The target is a DUF6873 domain-containing protein from an Omnitrophica bacterium, and this sequence may be just one domain of it: MENNIENIRARHMRVNQGYVKCSIIPVDDRRIITSDKGIKTAWEKAGGIALFVRPGNIKLPGYKTGFIGGTAGVTDKQVLFAGNLRMHPDAKAIRNFIKKSGKGIVELYNGPLYDVGTILLSKA

The starting design is an 88-residue minibinder: QEEIIFPFSFSKKSRRRVKRRLRKYAKSDDPELREIGKNMLEILKVIEKKLPKIKKVLKSSGRKRATFEAMKIGNKRAKFELYLNKND

Structure prediction before any mutation:
Amino acid sequence: MENNIENIRARHMRVNQGYVKCSIIPVDDRRIITSDKGIKTAWEKAGGIALFVRPGNIKLPGYKTGFIGGTAGVTDKQVLFAGNLRMHPDAKAIRNFIKKSGKGIVELYNGPLYDVGTILLSKA
Amino acid sequence: QEEIIFPFSFSKKSRRRVKRRLRKYAKSDDPELREIGKNMLEILKVIEKKLPKIKKVLKSSGRKRATFEAMKIGNKRAKFELYLNKND
Repeated sequence: MENNIENIRARHMRVNQGYVKCSIIPVDDRRIITSDKGIKTAWEKAGGIALFVRPGNIKLPGYKTGFIGGTAGVTDKQVLFAGNLRMHPDAKAIRNFIKKSGKGIVELYNGPLYDVGTILLSKA
Repeated sequence: QEEIIFPFSFSKKSRRRVKRRLRKYAKSDDPELREIGKNMLEILKVIEKKLPKIKKVLKSSGRKRATFEAMKIGNKRAKFELYLNKND
């Protein structure tokens, strides 16, 4: 169970990498946030917990909108957002969902969410 | 697929150097490189607004690098790698 979300994301990356990666915040082993109802249904059918959020309201330079998965990075203790959730229409639901996982939220600046492709933190 | 990596650290000198490099991309005759330069400069502004908070997260989590997989265009993928140095 330890790497279940990362394993599922990796499997989806092999089959439909660009869309699946962009459409998901893997909050923990059981919990995802997604802007795709099909992914929500599949995740729940596999026994997971999914929050659907409206697509849009995410800045991506040169594009009409970005994707929710590109706005965030996840660690064992925190979900980091490139921006502030208050500018997203589902902000309250997102905060509550992450709170239920026991993780903190770090909002990196006071402004709209930006799709930065994802945020990865590593030791080296 | 071609990866283009823009490494920098928290110092003002390092940030000035990466901006200079991105400005050269923004003036490129290649439209894809030009778009990378322009868009990555905008993303860098976002990152810079929160450098102290990013530094705190890296230190508290025992991590030395934050990677922002910032954009794809054509067969190119552009990333930032922000490093926490010993002096930071």

The site of interest on the target combines strand residues (Q78, L80, V106, E107 and L120 to S122) with loop residues (P61, A82, L108, Y109, Y114, V116 to I119, K123 and A124). All structures and effects on binding described here come from computational prediction, not from laboratory measurement.

Each step mutates the binder and compares the result with the parent sequence, the best design so far. The first parent sequence is the starting design, which cannot be placed on the target with confidence.

Problem: What happens with K53I in helix 2 and F68W in strand 2?

Solution: The pair is predicted to bind worse and is dropped. It replaces a charged side chain with a branched hydrophobic one and enlarges an aromatic ring. Neither design has a reliable binding position, so contacts cannot explain the result.

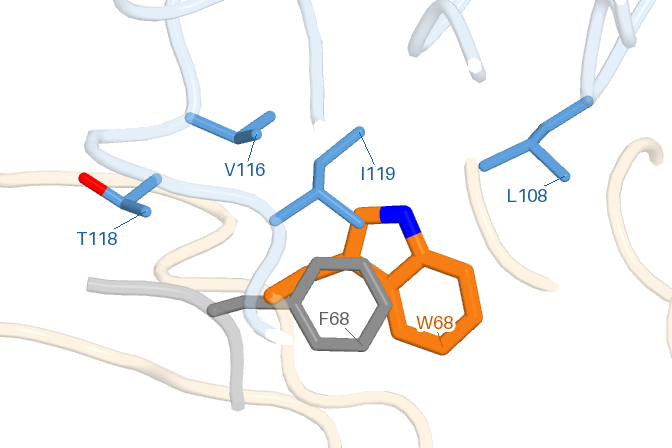
F68W near target L108, V116, T118 and I119, with the old side chain in gray, the new one in orange and target residues in blue. Here and below, any dashes link polar atoms that lie close in one sampled model; the text goes by what most predictions agree on, which may be fewer bonds.

Problem: How does the binder respond to V57M in helix 2 together with R65G in strand 2?

Solution: This is a predicted loss, and the parent sequence stays. The binder's placement remains uncertain. Glycine generally destabilizes strands, which may matter, but the two effects cannot be separated.

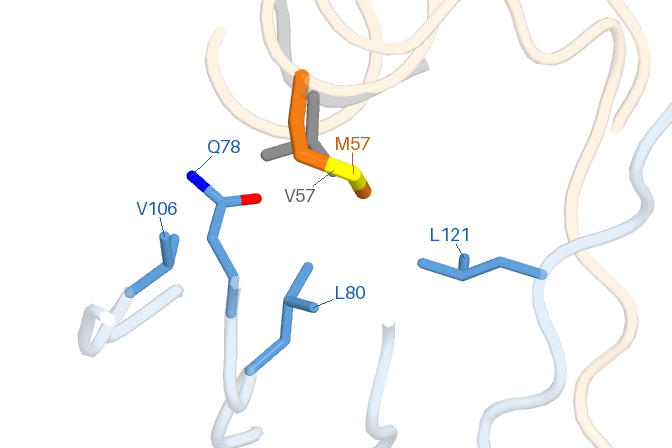
V57M with target Q78, L80, V106 and L121.

Problem: What does K50W, in helix 2, do?

Solution: It brings a large predicted gain and becomes the parent sequence. The binder now takes up a confident position, with W50 resting against target A82, L108, Y109 and V116. These residues form a largely nonpolar patch. Burying lysine's charge there would be costly, whereas a hydrophobic side chain can shield the patch from water, which probably helps anchor the helix.

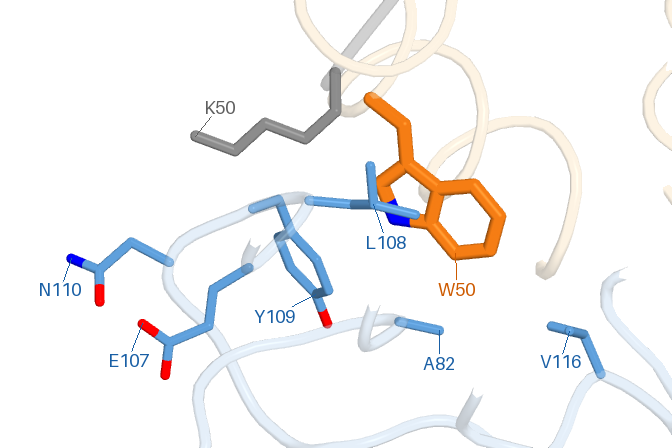
K50W with target A82, L108, Y109 and V116.

Problem: What follows from I54V in helix 2 combined with F68L in strand 2?

Solution: The combination is predicted to be neutral and is not kept. I54 lies against target L108, which the shorter valine only grazes. Leucine at 68 meets target V116 and I119 just as phenylalanine does, suggesting that this contact does not require a ring.

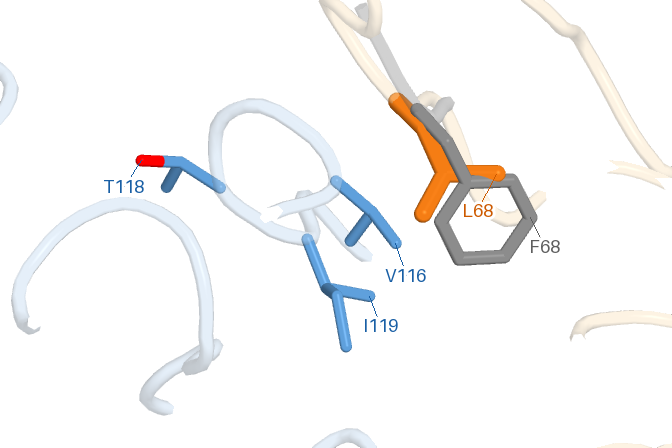
F68L with target V116, T118 and I119.

Problem: How does T67M, in strand 2, fare?

Solution: It is expected to hurt, so T67 stays. Both residues form a backbone hydrogen bond with target L120, and the contacts therefore leave the loss unexplained. Methionine gains no new contact in exchange for threonine, a residue that generally suits strands.

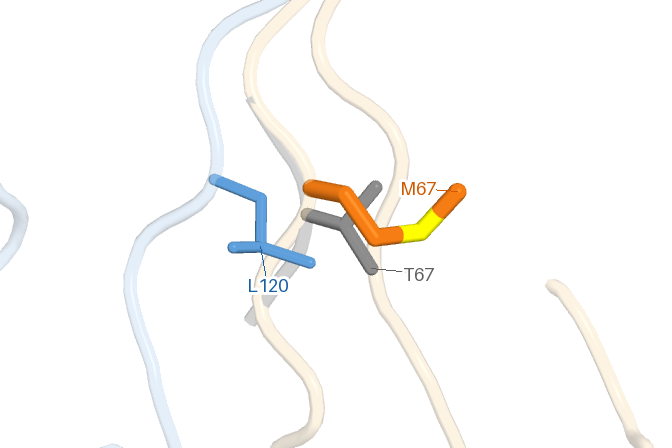
T67M with target L120.

Problem: What is the effect of R77M in strand 3?

Solution: No real change in binding is predicted, and the parent sequence stands. Neither side chain holds a lasting contact with the target, so removing this charge appears to matter little to the interface.

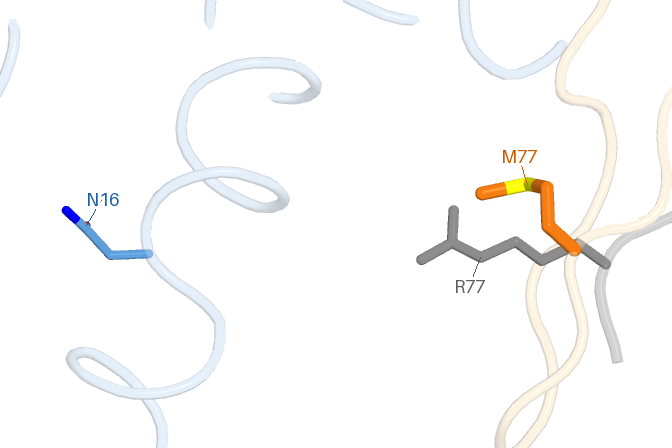
R77M with target N16.

Problem: What happens when strand 2 takes E69P?

Solution: The mutation is predicted to be beneficial and is carried forward. E69 makes a main-chain hydrogen bond with target V116 and another through its backbone to target T118. Proline, which has no backbone NH, gives these up and instead fits against target G117 and T118, while binder A70 comes to rest on target V116.

Proline often disrupts strands. Here, though, it faces a target loop, where its close fit and rigid backbone may outweigh the lost bonds.

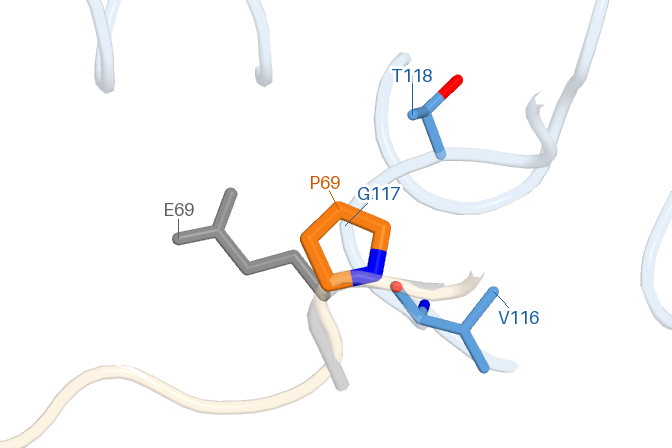
E69P with target V116, G117 and T118.

Problem: What do K64F and P69H, both in strand 2, do together?

Solution: They give a large predicted loss and are discarded. F64 keeps the backbone bond to target S122 and extends its packing from target K123 to S122 and A124. H69 still touches target G117 and T118 and restores the backbone bond to target V116.

The neighbors shift, however. Binder R65 loses its hydrogen bond and packing with target A124, and binder A70 stops packing on target V116. Binder R63 gains contact with target T75 and a salt bridge to target D76, but sits near the like charge of target K123. These rearrangements may outweigh the added contacts, although neither mutation can be blamed individually.

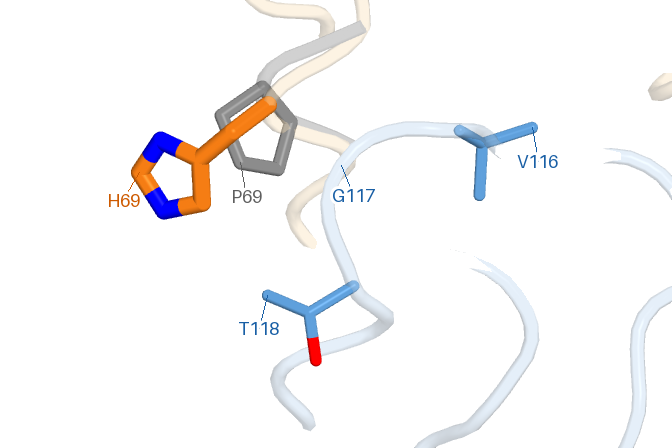
P69H with target V116, G117 and T118.

Problem: How does R63F, in the loop before strand 2, affect the design?

Solution: It is predicted to be neutral, and R63 remains. Phenylalanine lies along target L121, S122 and K123, as arginine does. The contact seems indifferent to whether the side chain is charged or aromatic.

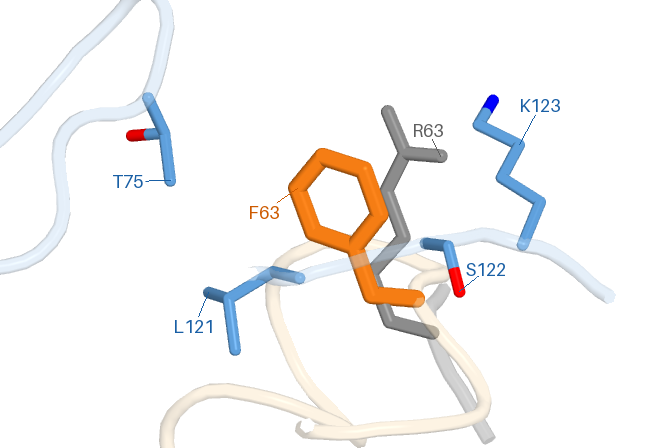
R63F with target L121, S122 and K123.

Problem: What about R63T in that loop, paired with T67L in strand 2?

Solution: Predicted binding is about the same, so the pair is left behind. T63 keeps contact with target L121 and S122 but not K123. L67 retains the backbone bond to target L120 and also packs against it. That packing might explain why leucine seems better tolerated than methionine, but the accompanying mutation prevents a clean comparison.

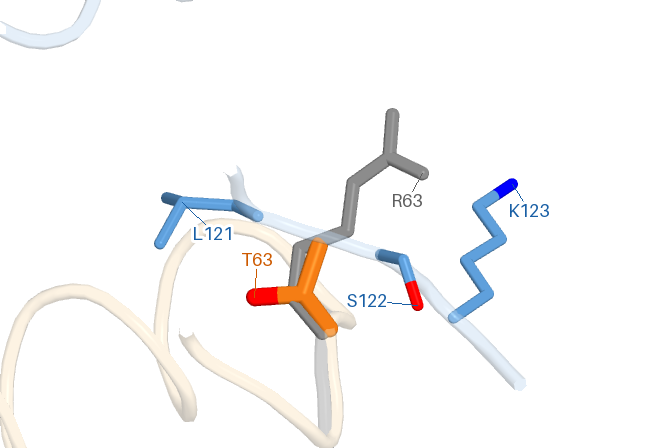
R63T with target L121, S122 and K123.

Problem: What is the result of M40G and W50M, both in helix 2?

Solution: The design is predicted to bind better and becomes the parent sequence. Position 40 has no persistent target contact before or after. M50 keeps tryptophan's contacts with target A82, L108 and Y109 but no longer reaches target V116, and binder A70 loses a backbone bond to that same residue.

These losses do not explain the gain. Flexible methionine may settle more easily into the patch, or glycine may alter the binder's own packing, so neither gets sole credit. Position 50 evidently accepts a hydrophobic side chain smaller than tryptophan.

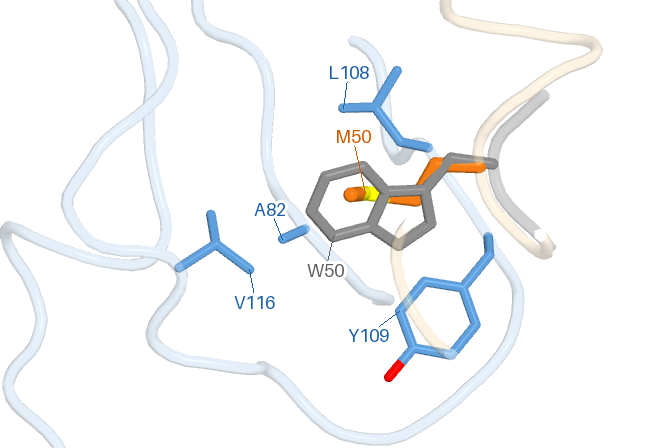
W50M with target A82, L108, Y109 and V116.

Problem: What does the charge reversal K86E do in the loop near the binder's C-terminus?

Solution: It is expected neither to help nor to hurt, and is not adopted. Neither lysine nor glutamate engages the target steadily, which fits the lack of effect.

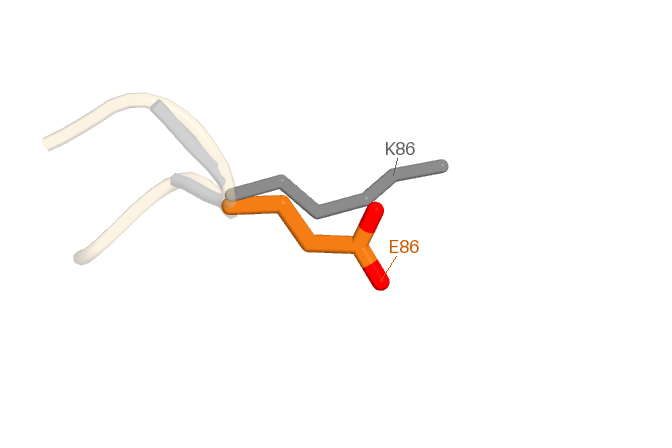
K86E, with no target residue close enough to be drawn.

Problem: How does the loop mutation R63K compare with the parent sequence?

Solution: The prediction is essentially unchanged, so arginine stays. Lysine preserves both the positive charge and the contacts with target L121 and S122. Together with the phenylalanine and threonine variants, this suggests a permissive position.

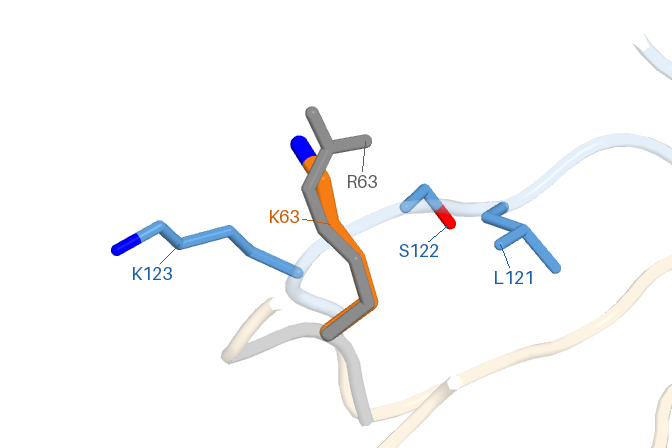
R63K with target L121, S122 and K123.

Problem: What happens with F68Y in strand 2?

Solution: This is predicted to be neutral, and F68 is retained. Tyrosine covers target V116 and I119 as phenylalanine does, and its hydroxyl adds no hydrogen bond to the target. As with leucine, nonpolar surface appears to be what counts.

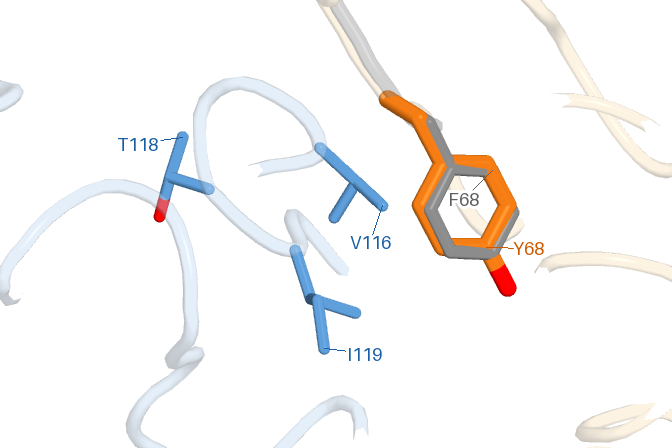
F68Y with target V116, T118 and I119.

Problem: How do I43M and K49R, both in helix 2, fare?

Solution: There is no clear predicted gain or loss, and the parent sequence holds. M43 keeps isoleucine's contact with target P61 and also reaches target V116. R49 lies on target Y109, as lysine does, and adds a hydrogen bond to the backbone of target N110. Meanwhile binder R65 stops packing on target A124. New contacts do not necessarily improve a design as a whole.

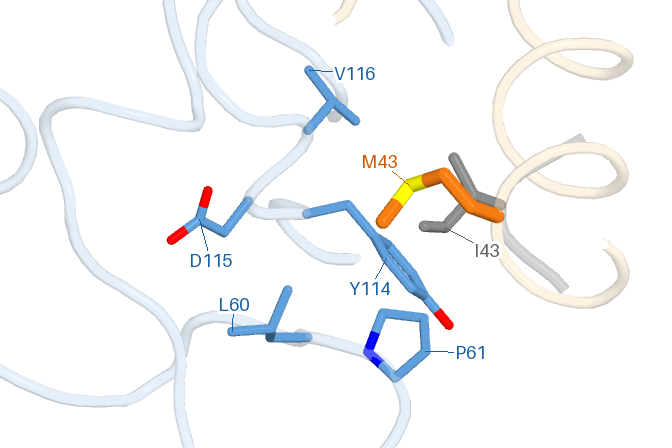
I43M with target P61, Y114 and V116.

Problem: What comes of E42K in helix 2 with K64R in strand 2?

Solution: The pair is predicted to be neutral and is not kept. Position 42 touches target P61 with either charge, probably through the hydrocarbon part of its side chain. R64 preserves the backbone bond to target S122 but gives up lysine's packing on target K123 and A124, suggesting that this packing is secondary.

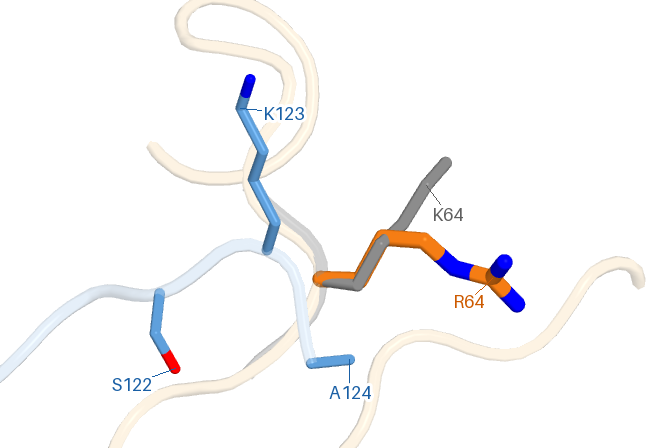
K64R with target S122, K123 and A124.

The best design overall carries M40G, K50M and E69P. It has a confidently modelled interface and is predicted to bind far better than the starting design.

Its sequence is: QEEIIFPFSFSKKSRRRVKRRLRKYAKSDDPELREIGKNGLEILKVIEKMLPKIKKVLKSSGRKRATFPAMKIGNKRAKFELYLNKND

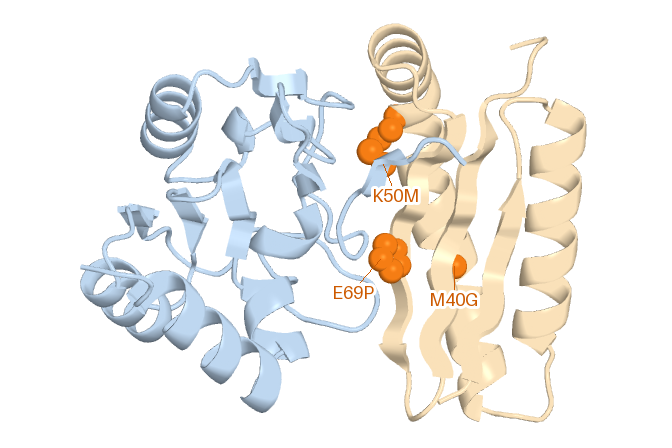
The whole final complex, with the target in pale blue, the binder in pale orange and the side chains that differ from the start as orange spheres.

For this target, the predictions favor a helix laid across its nonpolar surface and a strand paired with its backbone. On the helix, binder position 50 is best served by a hydrophobic side chain, methionine or tryptophan, against target A82, L108 and Y109. Around it, binder V46 covers target Y109 and Y114, I54 meets target L108, and V57 meets target L80. Binder N39, E42 and I43 lie against target P61, K49 rests on target Y109, and K53 hydrogen-bonds to the backbone of target E107.

On the strand, binder K64 and R65 bond through their backbones to target S122, and T67 does so to target L120. The predictions favor a nonpolar or aromatic side chain at binder position 68, facing target V116 and I119, and proline at 69, against target G117 and T118. Positions 63, 77 and 86 tolerate the substitutions tried, with no predicted benefit.

The choices to avoid, according to the predictions, are lysine at 50, methionine at 67 and especially K64F combined with P69H. The pairs K53I with F68W and V57M with R65G are also disfavored, though they are tested only in a binder whose placement is uncertain.